Refining an antibody Fv against ATPase inhibitor subunit zeta

The starting design is an antibody Fv that sits across a helix and the adjoining loop of ATPase inhibitor subunit zeta from Inquilinus. All structures and binding outcomes here are computed, not measured.

Target sequence: MTSLDSRERAIEAAFQHDQETAFRIRTRRDRLLGFWAAELIGFAGAVADAYAADLVAEGVEQRQGSAIARKVRHDLAAHGVSLSAHRLGRKIDALERLARQQVMDESGALAKE

Starting design: VH: QVQLQQSRAELARPGASVKMSCKASGYTSTFPLIQWVKQRPGQALEWIGYILITIGISKNNQKFKDKATLTADKSSSTAYMQLSSLTSDDSAVYYCARPELRLIYWGQGTTLTVSS VL: DIVLTQSPAILSVTPGDSVSLSCRASQSVRNYLHWYQQRSHESPRLLITYATRLASGIPSRFSGNGSGTDFTLNINSVETEDFGMYFCQQADSTPETFGGGTKLEIK

In silico complex, binder last:
């Protein structure tokens, strides 16, 4: 095995890890968004859990972040919660930062095993 | 108005399985979640779990994870609960319930009797 | 699991009396606490949602108060149709749990 072949495998492995990490962060963000929206609506416990699971499933099916934002705004409006697209966008950005932190913390804990 | 129609009473032998249904009608703009609850005579109600009819995602109370299997048929708006390996402890009235905006709707109950 | 403790277990009253039924949670359930009436061989009838909100079609003699861990259902001027079982439900966290009930009976 040449040093060039080893470098190519390392670059590809790093790229796959980055894609997996990005997916985990988006999924975590959408779960956090679901719980946040559920609380605004007044859902808790099992209902909140189910709402977040539904939102994550929608996000996996849709690659565009705007689709999730539209669904959340629609669901909030249907339950009497009005929120501008701008305010929702800021919330999603904040939740993405939190999701990144949580995913990175979990990766560090698994690496210690 | 949301209405929940449950299947008729069941009589079963120990070790058998039964599958009961909960059909939702009058559905409006809210989240299509069905919860299942067990009530034995003289005892507090026990939460079994939920199912989201539209996509089939479910979650059981850990106590019931090997006892109850929750499924749904989206086209008929029907939730199902299968109870396996029946014992006399499974004799109870089983309710489905649906949380809506500010209300919670309950089915009429399905009585299961497990006897030799 | 969150334990809901109801007291008293049995409450004997005369029609026209006003009563209060207690439900205490082992940890905060915020306001995600519901009250039900159940007569023999019937489905639970929702009385109060979110600790204080009167459900549709329920007479105004019923009311609820409390938050966190201590909750009360009030029945002002009990009528003969009010006798039966009353129980609380928390929906704050999974698994959802129910109280053991208070039986309201005629003295």
């Amino acid at each position: 095995m040449t040093s060039l072949d080893s470098r190519e495998r390392a670059i590809e492995a790093a790229f796959q890890h980055d894609q997996e990490t990005a997916f985990r962060i988006r999924t975590r963000r959408d779960r956090l968004l679901g719980f946040w929206a559920a609380e605004l609506i007044g859902f808790a416990g099992a209902v909140a859990d189910a709402y977040a699971a539904d939102l994550v499933a929608e996000g996996v099916e849709q690659r565009q972040g705007s689709a999730i934002a539209r669904k959340v705004r629609h669901d909030l409006a249907a339950h009497g919660v009005s929120l501008s697209a701008h305010r929702l966008g800021r919330k999603i950005d904040a939740l993405e930062r939190l999701a990144r932190q949580q995913v990175m913390d979990e990766s560090g804990a698994l690496a210690k095993e | 108005q949301v209405q929940l129609q449950q299947s008729r009473a069941e009589l079963a032998r120990p070790g058998a399985s039964v599958k009961m249904s909960c059909k939702a009608s009058g559905y409006t703009s809210t989240f299509p979640l069905i919860q299942w609850v067990k009530q034995r005579p003289g005892q507090a109600l026990e939460w079994i779990g939920y199912i989201l009819i539209t996509i089939g995602i479910s979650k059981n109370n850990q106590k019931f994870k090997d006892k109850a299997t929750l499924t749904a048929d989206k086209s008929s708006s029907t939730a199902y609960m299968q109870l396996s390996s029946l014992t006399s402890d499974d004799s109870a009235v089983y309710y489905c319930a649906r949380p809506e905006l500010r209300l919670i709707y309950w089915g009429q109950g399905t009585t299961l009797t497990v006897s030799s | 699991d969150i334990v809901l403790t109801q007291s008293p277990a049995i409450l004997s009253v005369t029609p026209g009396d006003s009563v209060s039924l207690s439900c205490r949670a082992s940890q905060s359930v915020r306001n995600y606490l519901h009250w039900y009436q159940q007569r023999s061989h019937e489905s639970p009838r929702l009385l109060i949602t979110y600790a204080t909100r009167l459900a549709s079609g329920i007479p105004s003699r019923f009311s609820g108060n409390g938050s966190g861990t201590d909750f009360t259902l009030n029945i002002n001027s009990v009528e003969t149709e009010d006798f039966g079982m009353y129980f609380c439900q928390q929906a704050d966290s999974t698994p959802e749990t129910f109280g053991g009930g208070t039986k309201l009976e005629i003295k």

Binder residues are labelled HC (heavy chain) or LC (light chain), and unlabelled residues belong to the target. Numbering is sequential along each chain.

On the helix, HC Phe31, HC Leu33 and HC Pro99 gather around Val47, while HC Trp47 and HC Tyr50 cover Ala46. The backbones of LC Ala91 and LC Asp92 hydrogen-bond to Gly45 in the loop. Salt bridges join HC Lys59 to Asp49 and LC Arg30 to Glu39. Each new design is built from the best so far, the incumbent, and compared with it.

Design 1. HC p.Phe31Trp + LC p.Arg30Ile enlarges a CDR-H1 ring lying against Phe43, Val47, Ala50 and Tyr51, and replaces the CDR-L1 partner of Glu39. Under these substitutions, the interface is predicted to weaken, so the incumbent stays. The tryptophan misses Ala50, and isoleucine cannot form the salt bridge. Either loss could be responsible.

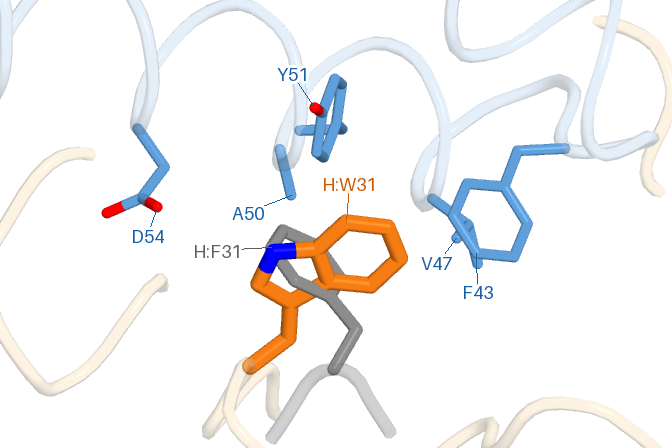
HC p.Phe31Trp is shown with Phe43, Val47, Ala50 and Tyr51, with the old side chain gray, the new one orange and target residues blue. The close-ups each come from a single predicted structure, whose polar contacts are dashed; the description keeps to bonds found in a majority of the models.

Design 2. HC p.Leu52Ala shortens a CDR-H2 side chain resting on Asp54. Predicted binding gets worse, and the substitution is dropped. Alanine makes no lasting contact, and HC Leu33 shifts from Ala50 to Ala46. A methyl group is probably too short to span the gap.

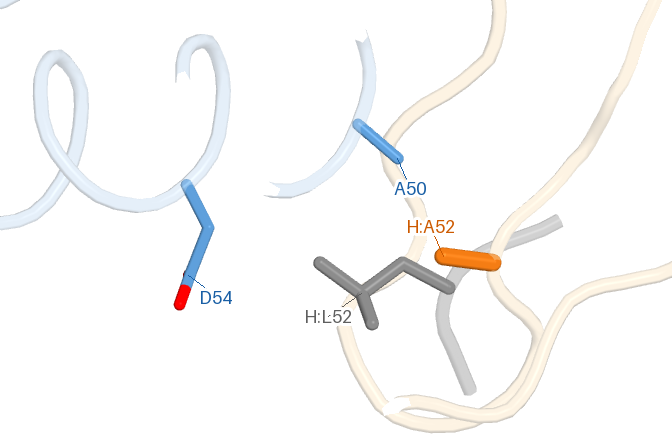
HC p.Leu52Ala is shown with Ala50 and Asp54.

Design 3. HC p.Phe31Asp puts an acid where the ring meets Phe43, Val47, Ala50 and Tyr51. With it in place, modelled engagement is worse than the incumbent's. No reliable pose emerges, but burying a charge on this largely nonpolar patch is plausibly costly.

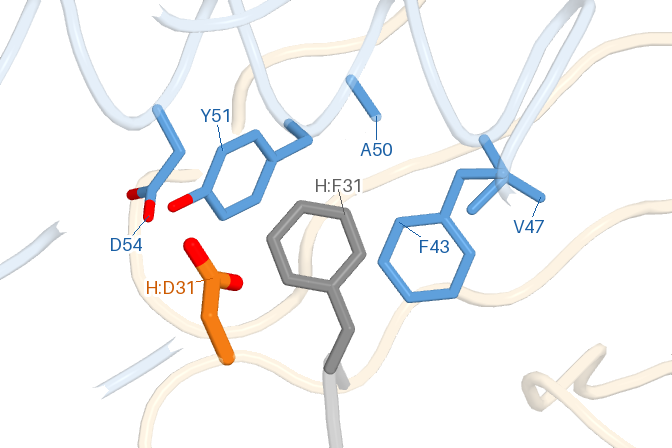
HC p.Phe31Asp is laid onto the earlier pose beside Phe43, Val47, Ala50 and Tyr51.

Design 4. HC p.Leu52Phe replaces the leucine on Asp54 with an aromatic residue. This variant's predicted engagement fades sharply, and the leucine stays. The pose is uncertain, though the rigid ring may be too bulky for the space.

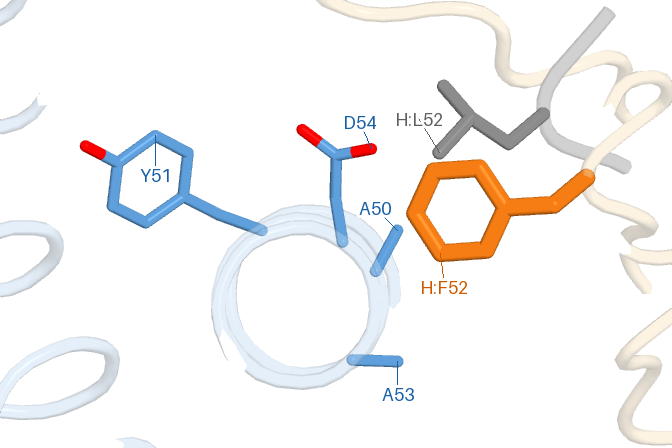
HC p.Leu52Phe is shown with Ala50, Tyr51, Ala53 and Asp54.

Design 5. HC p.Tyr50Trp + LC p.Tyr32Phe alters two rings. The first, in CDR-H2, covers Ala46 and Ala50 and hydrogen-bonds to Asp49; the second, in CDR-L1, lies on Gly42 and Ala44. The computed interface becomes stronger, making this the incumbent. Tryptophan trades the hydrogen bond for packing across the same residues, phenylalanine keeps the loop contacts, and HC Leu52 gains Ala50. A broader ring may suit the alanine-rich helix, but neither substitution can be credited alone.

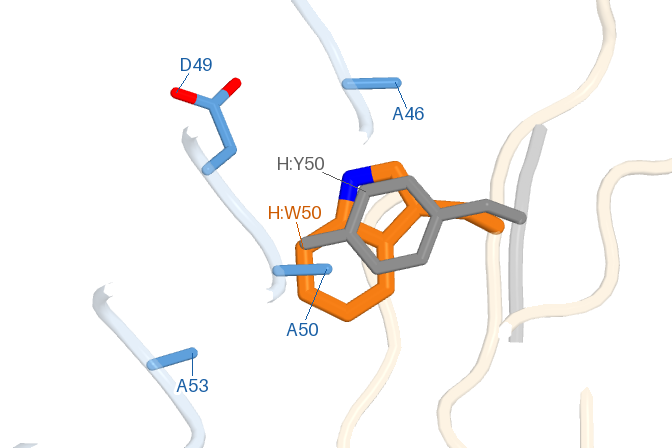
HC p.Tyr50Trp is shown with Ala46, Asp49, Ala50 and Ala53.

Design 6. HC p.Gln35Asn shortens a CDR-H1 amide that just grazes Ala46. Predicted binding gets much worse, so glutamine stays. There is no dependable pose, and so faint a contact does not explain the drop. Glutamine may instead support the binding site from within.

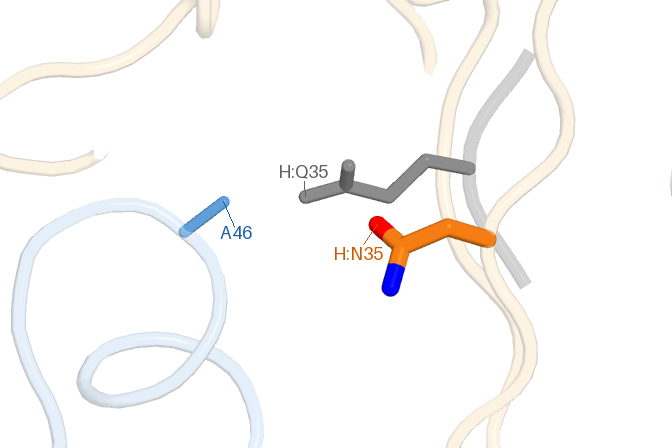
HC p.Gln35Asn is shown with Ala46.

Design 7. LC p.Ser93Pro replaces a CDR-L3 residue that brushes Gly45. With proline in place, the target is expected to be engaged far worse than by the incumbent. Proline makes no stable contact, and both the LC Asp92 hydrogen bond to Gly45 and the LC Arg30 salt bridge disappear. Its ring probably distorts the backbone that holds the target loop.

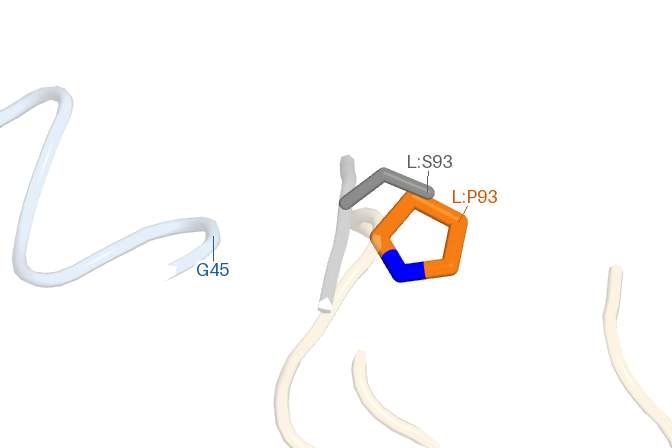
LC p.Ser93Pro is shown with Gly45.

Design 8. HC p.Ile55Ser puts a small polar residue in CDR-H2, where isoleucine skims Asp54 and Ala57. The variant's modelled engagement intensifies, and it becomes the incumbent. Serine has no regular partner and the LC Arg30 salt bridge is lost, so contacts do not explain the gain. Serine may simply suit an exposed edge beside an acid.

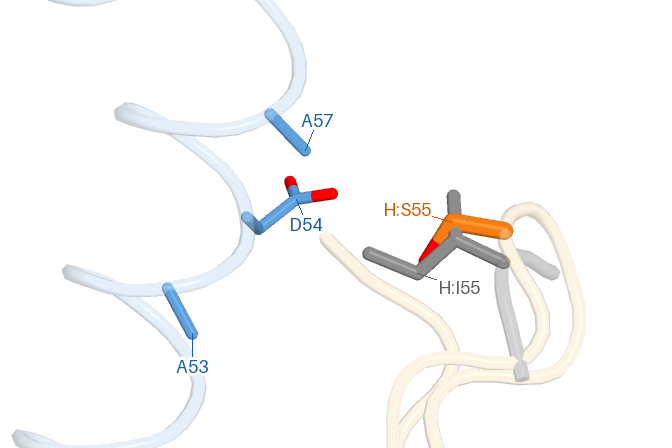
HC p.Ile55Ser is shown with Ala53, Asp54 and Ala57.

Design 9. LC p.Phe32Leu exchanges the ring on Ala44 for a branched chain. Under this substitution, the predicted interface weakens, and phenylalanine stays. Leucine still meets Ala44, and HC Leu101 even gains Gly42. A flat ring may fit the loop better in a way these contacts do not capture.

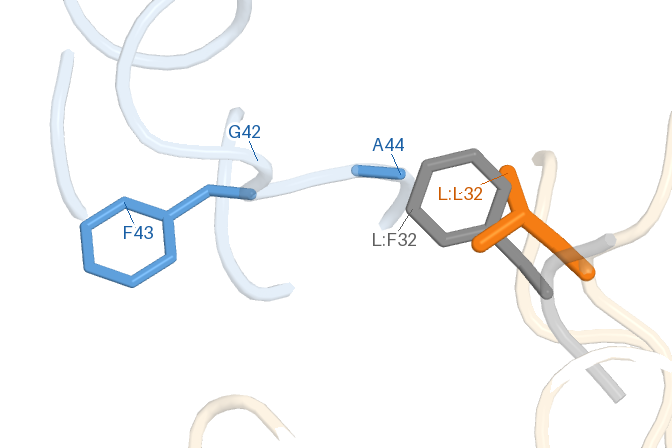
LC p.Phe32Leu is shown with Gly42, Phe43 and Ala44.

Design 10. HC p.Leu101Ile moves the branch point of a CDR-H3 side chain touching His79. Computed binding stays about where it was, leaving the incumbent in place. Isoleucine adds Ile41, Gly42 and Phe43, but lost packing by HC Leu52 on Ala50 and LC Thr94 on Ala46 may offset this.

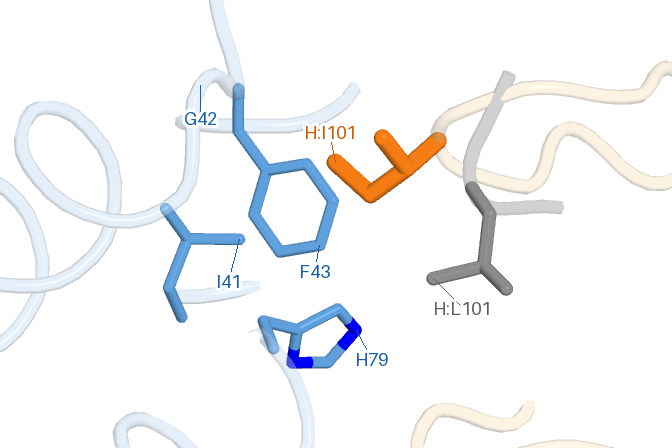
HC p.Leu101Ile is shown with Ile41, Gly42, Phe43 and His79.

Design 11. HC p.Phe31Gln + LC p.Tyr50Asn substitutes amides for the ring on the Val47 patch and a CDR-L2 ring grazing Gly42. The target is predicted to be engaged about as well as by the incumbent, which stays. Glutamine keeps only Tyr51, and asparagine has no steady partner. Other contacts may compensate: HC Trp50 reaches Ala53, LC Arg30 regains Glu39, and LC Ala91 bonds to Gly45.

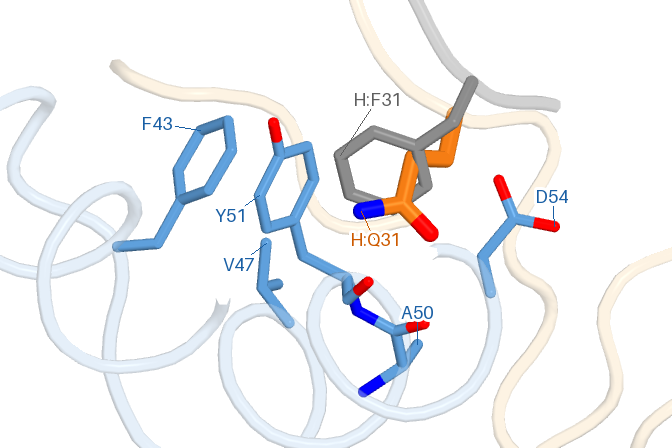
HC p.Phe31Gln is shown with Phe43, Val47, Ala50 and Tyr51.

Design 12. HC p.Ile57Asn + LC p.Phe32Val changes the CDR-H2 contact with Ala53 and the ring on Ala44. Predicted engagement fades, and the pair is dropped. Asparagine only skims the helix, while valine keeps Ala44 and polar contacts form elsewhere. Losing the ring is a plausible cause, as in design 9, though asparagine may contribute.

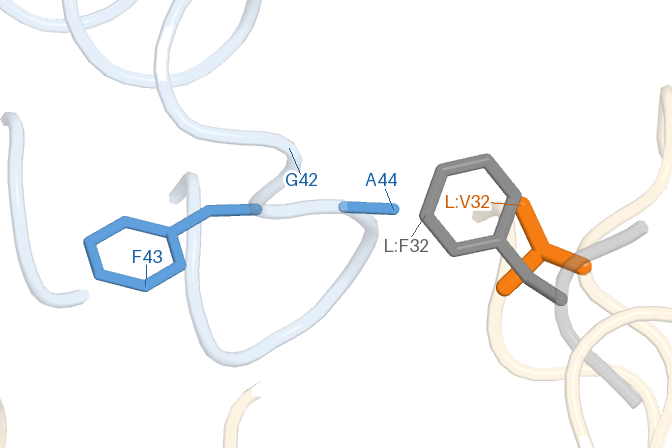
LC p.Phe32Val is shown with Gly42, Phe43 and Ala44.

Design 13. HC p.Leu52Arg + LC p.Asp92Thr replaces the leucine on Ala50 and Asp54 and a CDR-L3 residue whose backbone bonds to Gly45. The modelled interface becomes much weaker, so neither is kept. Arginine forms a salt bridge with Asp54 but gives up the packing, and HC Trp47 leaves Ala46. Threonine preserves the backbone bond, making the long, charged arginine the likelier cause.

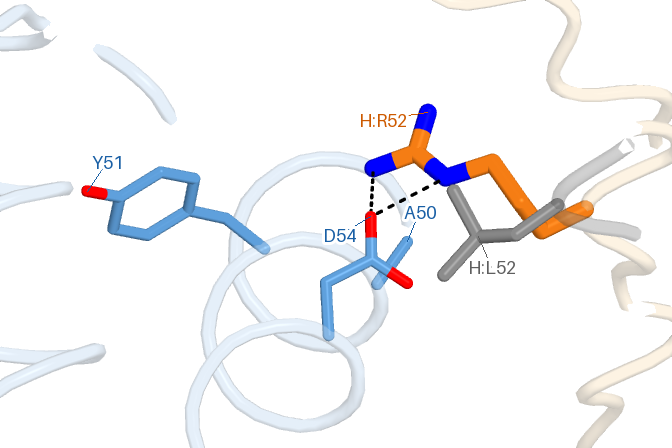
HC p.Leu52Arg is shown with Ala50, Tyr51 and Asp54.

Design 14. HC p.Arg102Pro + LC p.Glu96Ser alters a CDR-H3 residue with no regular target contact and a CDR-L3 residue resting on Ala46. Expected binding hardly moves, and the incumbent stays. Neither new residue holds the target, but added contacts from LC Phe32 and LC Tyr50 to Gly42 may balance the lost packing.

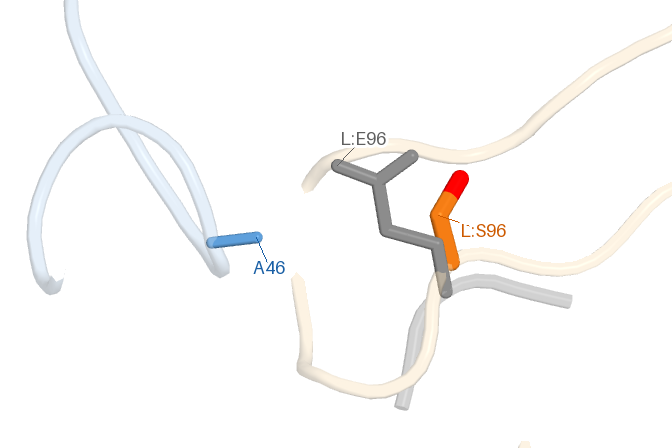
LC p.Glu96Ser is shown with Ala46.

Design 15. LC p.Asp92Leu makes the residue bonded to Gly45 hydrophobic. With leucine in place, predicted engagement roughly matches the incumbent's, so aspartate stays. The hydrogen bond persists, probably because it needs only backbone atoms.

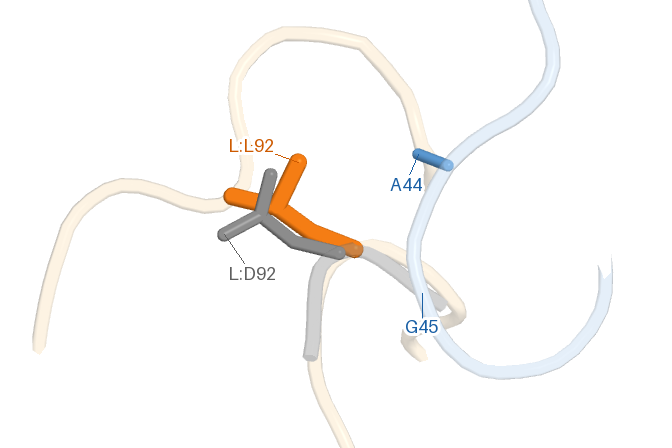
LC p.Asp92Leu is shown with Ala44 and Gly45.

Design 16. HC p.Pro32Arg replaces a CDR-H1 proline that has no lasting target contact. This variant's computed engagement intensifies, and it becomes the incumbent. Arginine also lacks a partner, but HC Thr30 now hydrogen-bonds to Lys71, HC Phe31 reaches Asp54, and LC Tyr50 bonds to the Gly42 backbone. Removing proline may free the loop to settle against the target.

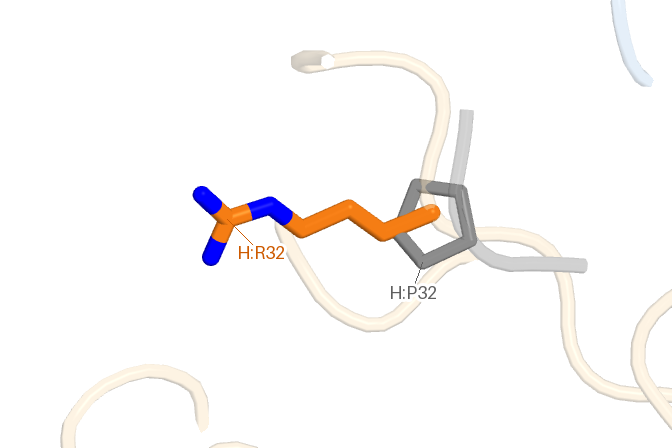
HC p.Pro32Arg is shown with no target residue close enough to draw.

Design 17. HC p.Leu33Phe + HC p.Ile57Gly enlarges a CDR-H1 residue on Val47 and Ala50 and removes a side chain skimming Ala53 and Ala57. Under this pair, the interface is predicted to weaken, and the incumbent stays. Phenylalanine keeps both contacts and glycine makes none, while hydrogen bonds to Lys71 and Ala46 vanish. Either added bulk or added flexibility could shift the fit.

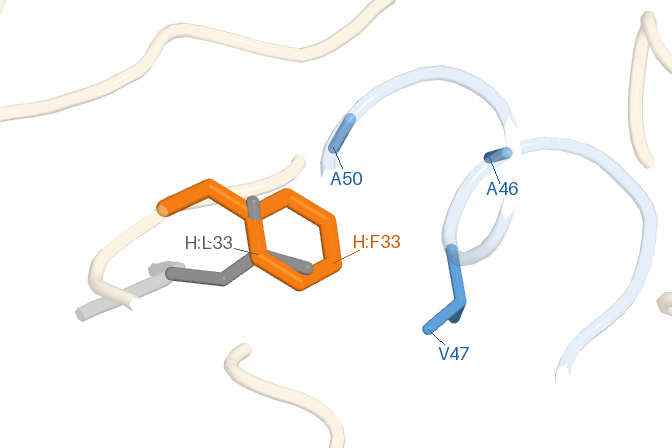
HC p.Leu33Phe is shown with Ala46, Val47 and Ala50.

The best overall is design 16, which carries HC p.Pro32Arg + HC p.Tyr50Trp + HC p.Ile55Ser + LC p.Tyr32Phe. Its interface is confidently modelled, and it is predicted to bind far better than the starting design.

Final design: VH: QVQLQQSRAELARPGASVKMSCKASGYTSTFRLIQWVKQRPGQALEWIGWILITSGISKNNQKFKDKATLTADKSSSTAYMQLSSLTSDDSAVYYCARPELRLIYWGQGTTLTVSS VL: DIVLTQSPAILSVTPGDSVSLSCRASQSVRNFLHWYQQRSHESPRLLITYATRLASGIPSRFSGNGSGTDFTLNINSVETEDFGMYFCQQADSTPETFGGGTKLEIK

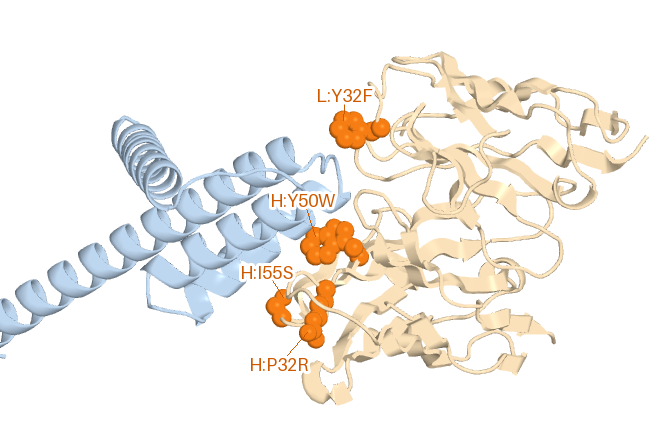
The final complex is shown with the target pale blue, the binder pale orange and side chains that differ from the start as orange spheres.

For this target, the predictions favor close nonpolar packing along the helix: HC Trp47 on Ala46, HC Trp50 on Ala50, and HC Phe31, HC Leu33 and HC Pro99 around Val47. HC position 52 does best with a medium-sized leucine. HC position 31 tolerates neutral glutamine in one paired design but disfavors aspartate. At the target loop, they favor an aromatic ring at LC position 32 and an undisturbed CDR-L3 backbone bonded to Gly45, with some side-chain freedom at LC position 92. Either leucine or isoleucine serves at HC position 101 against His79.

Around these contacts, the predictions favor arginine over proline at HC position 32 and a small polar serine at HC position 55. They argue against proline at LC position 93, shortening HC Gln35, and replacing HC Leu52 with anything much smaller or bulkier, even when that creates a salt bridge.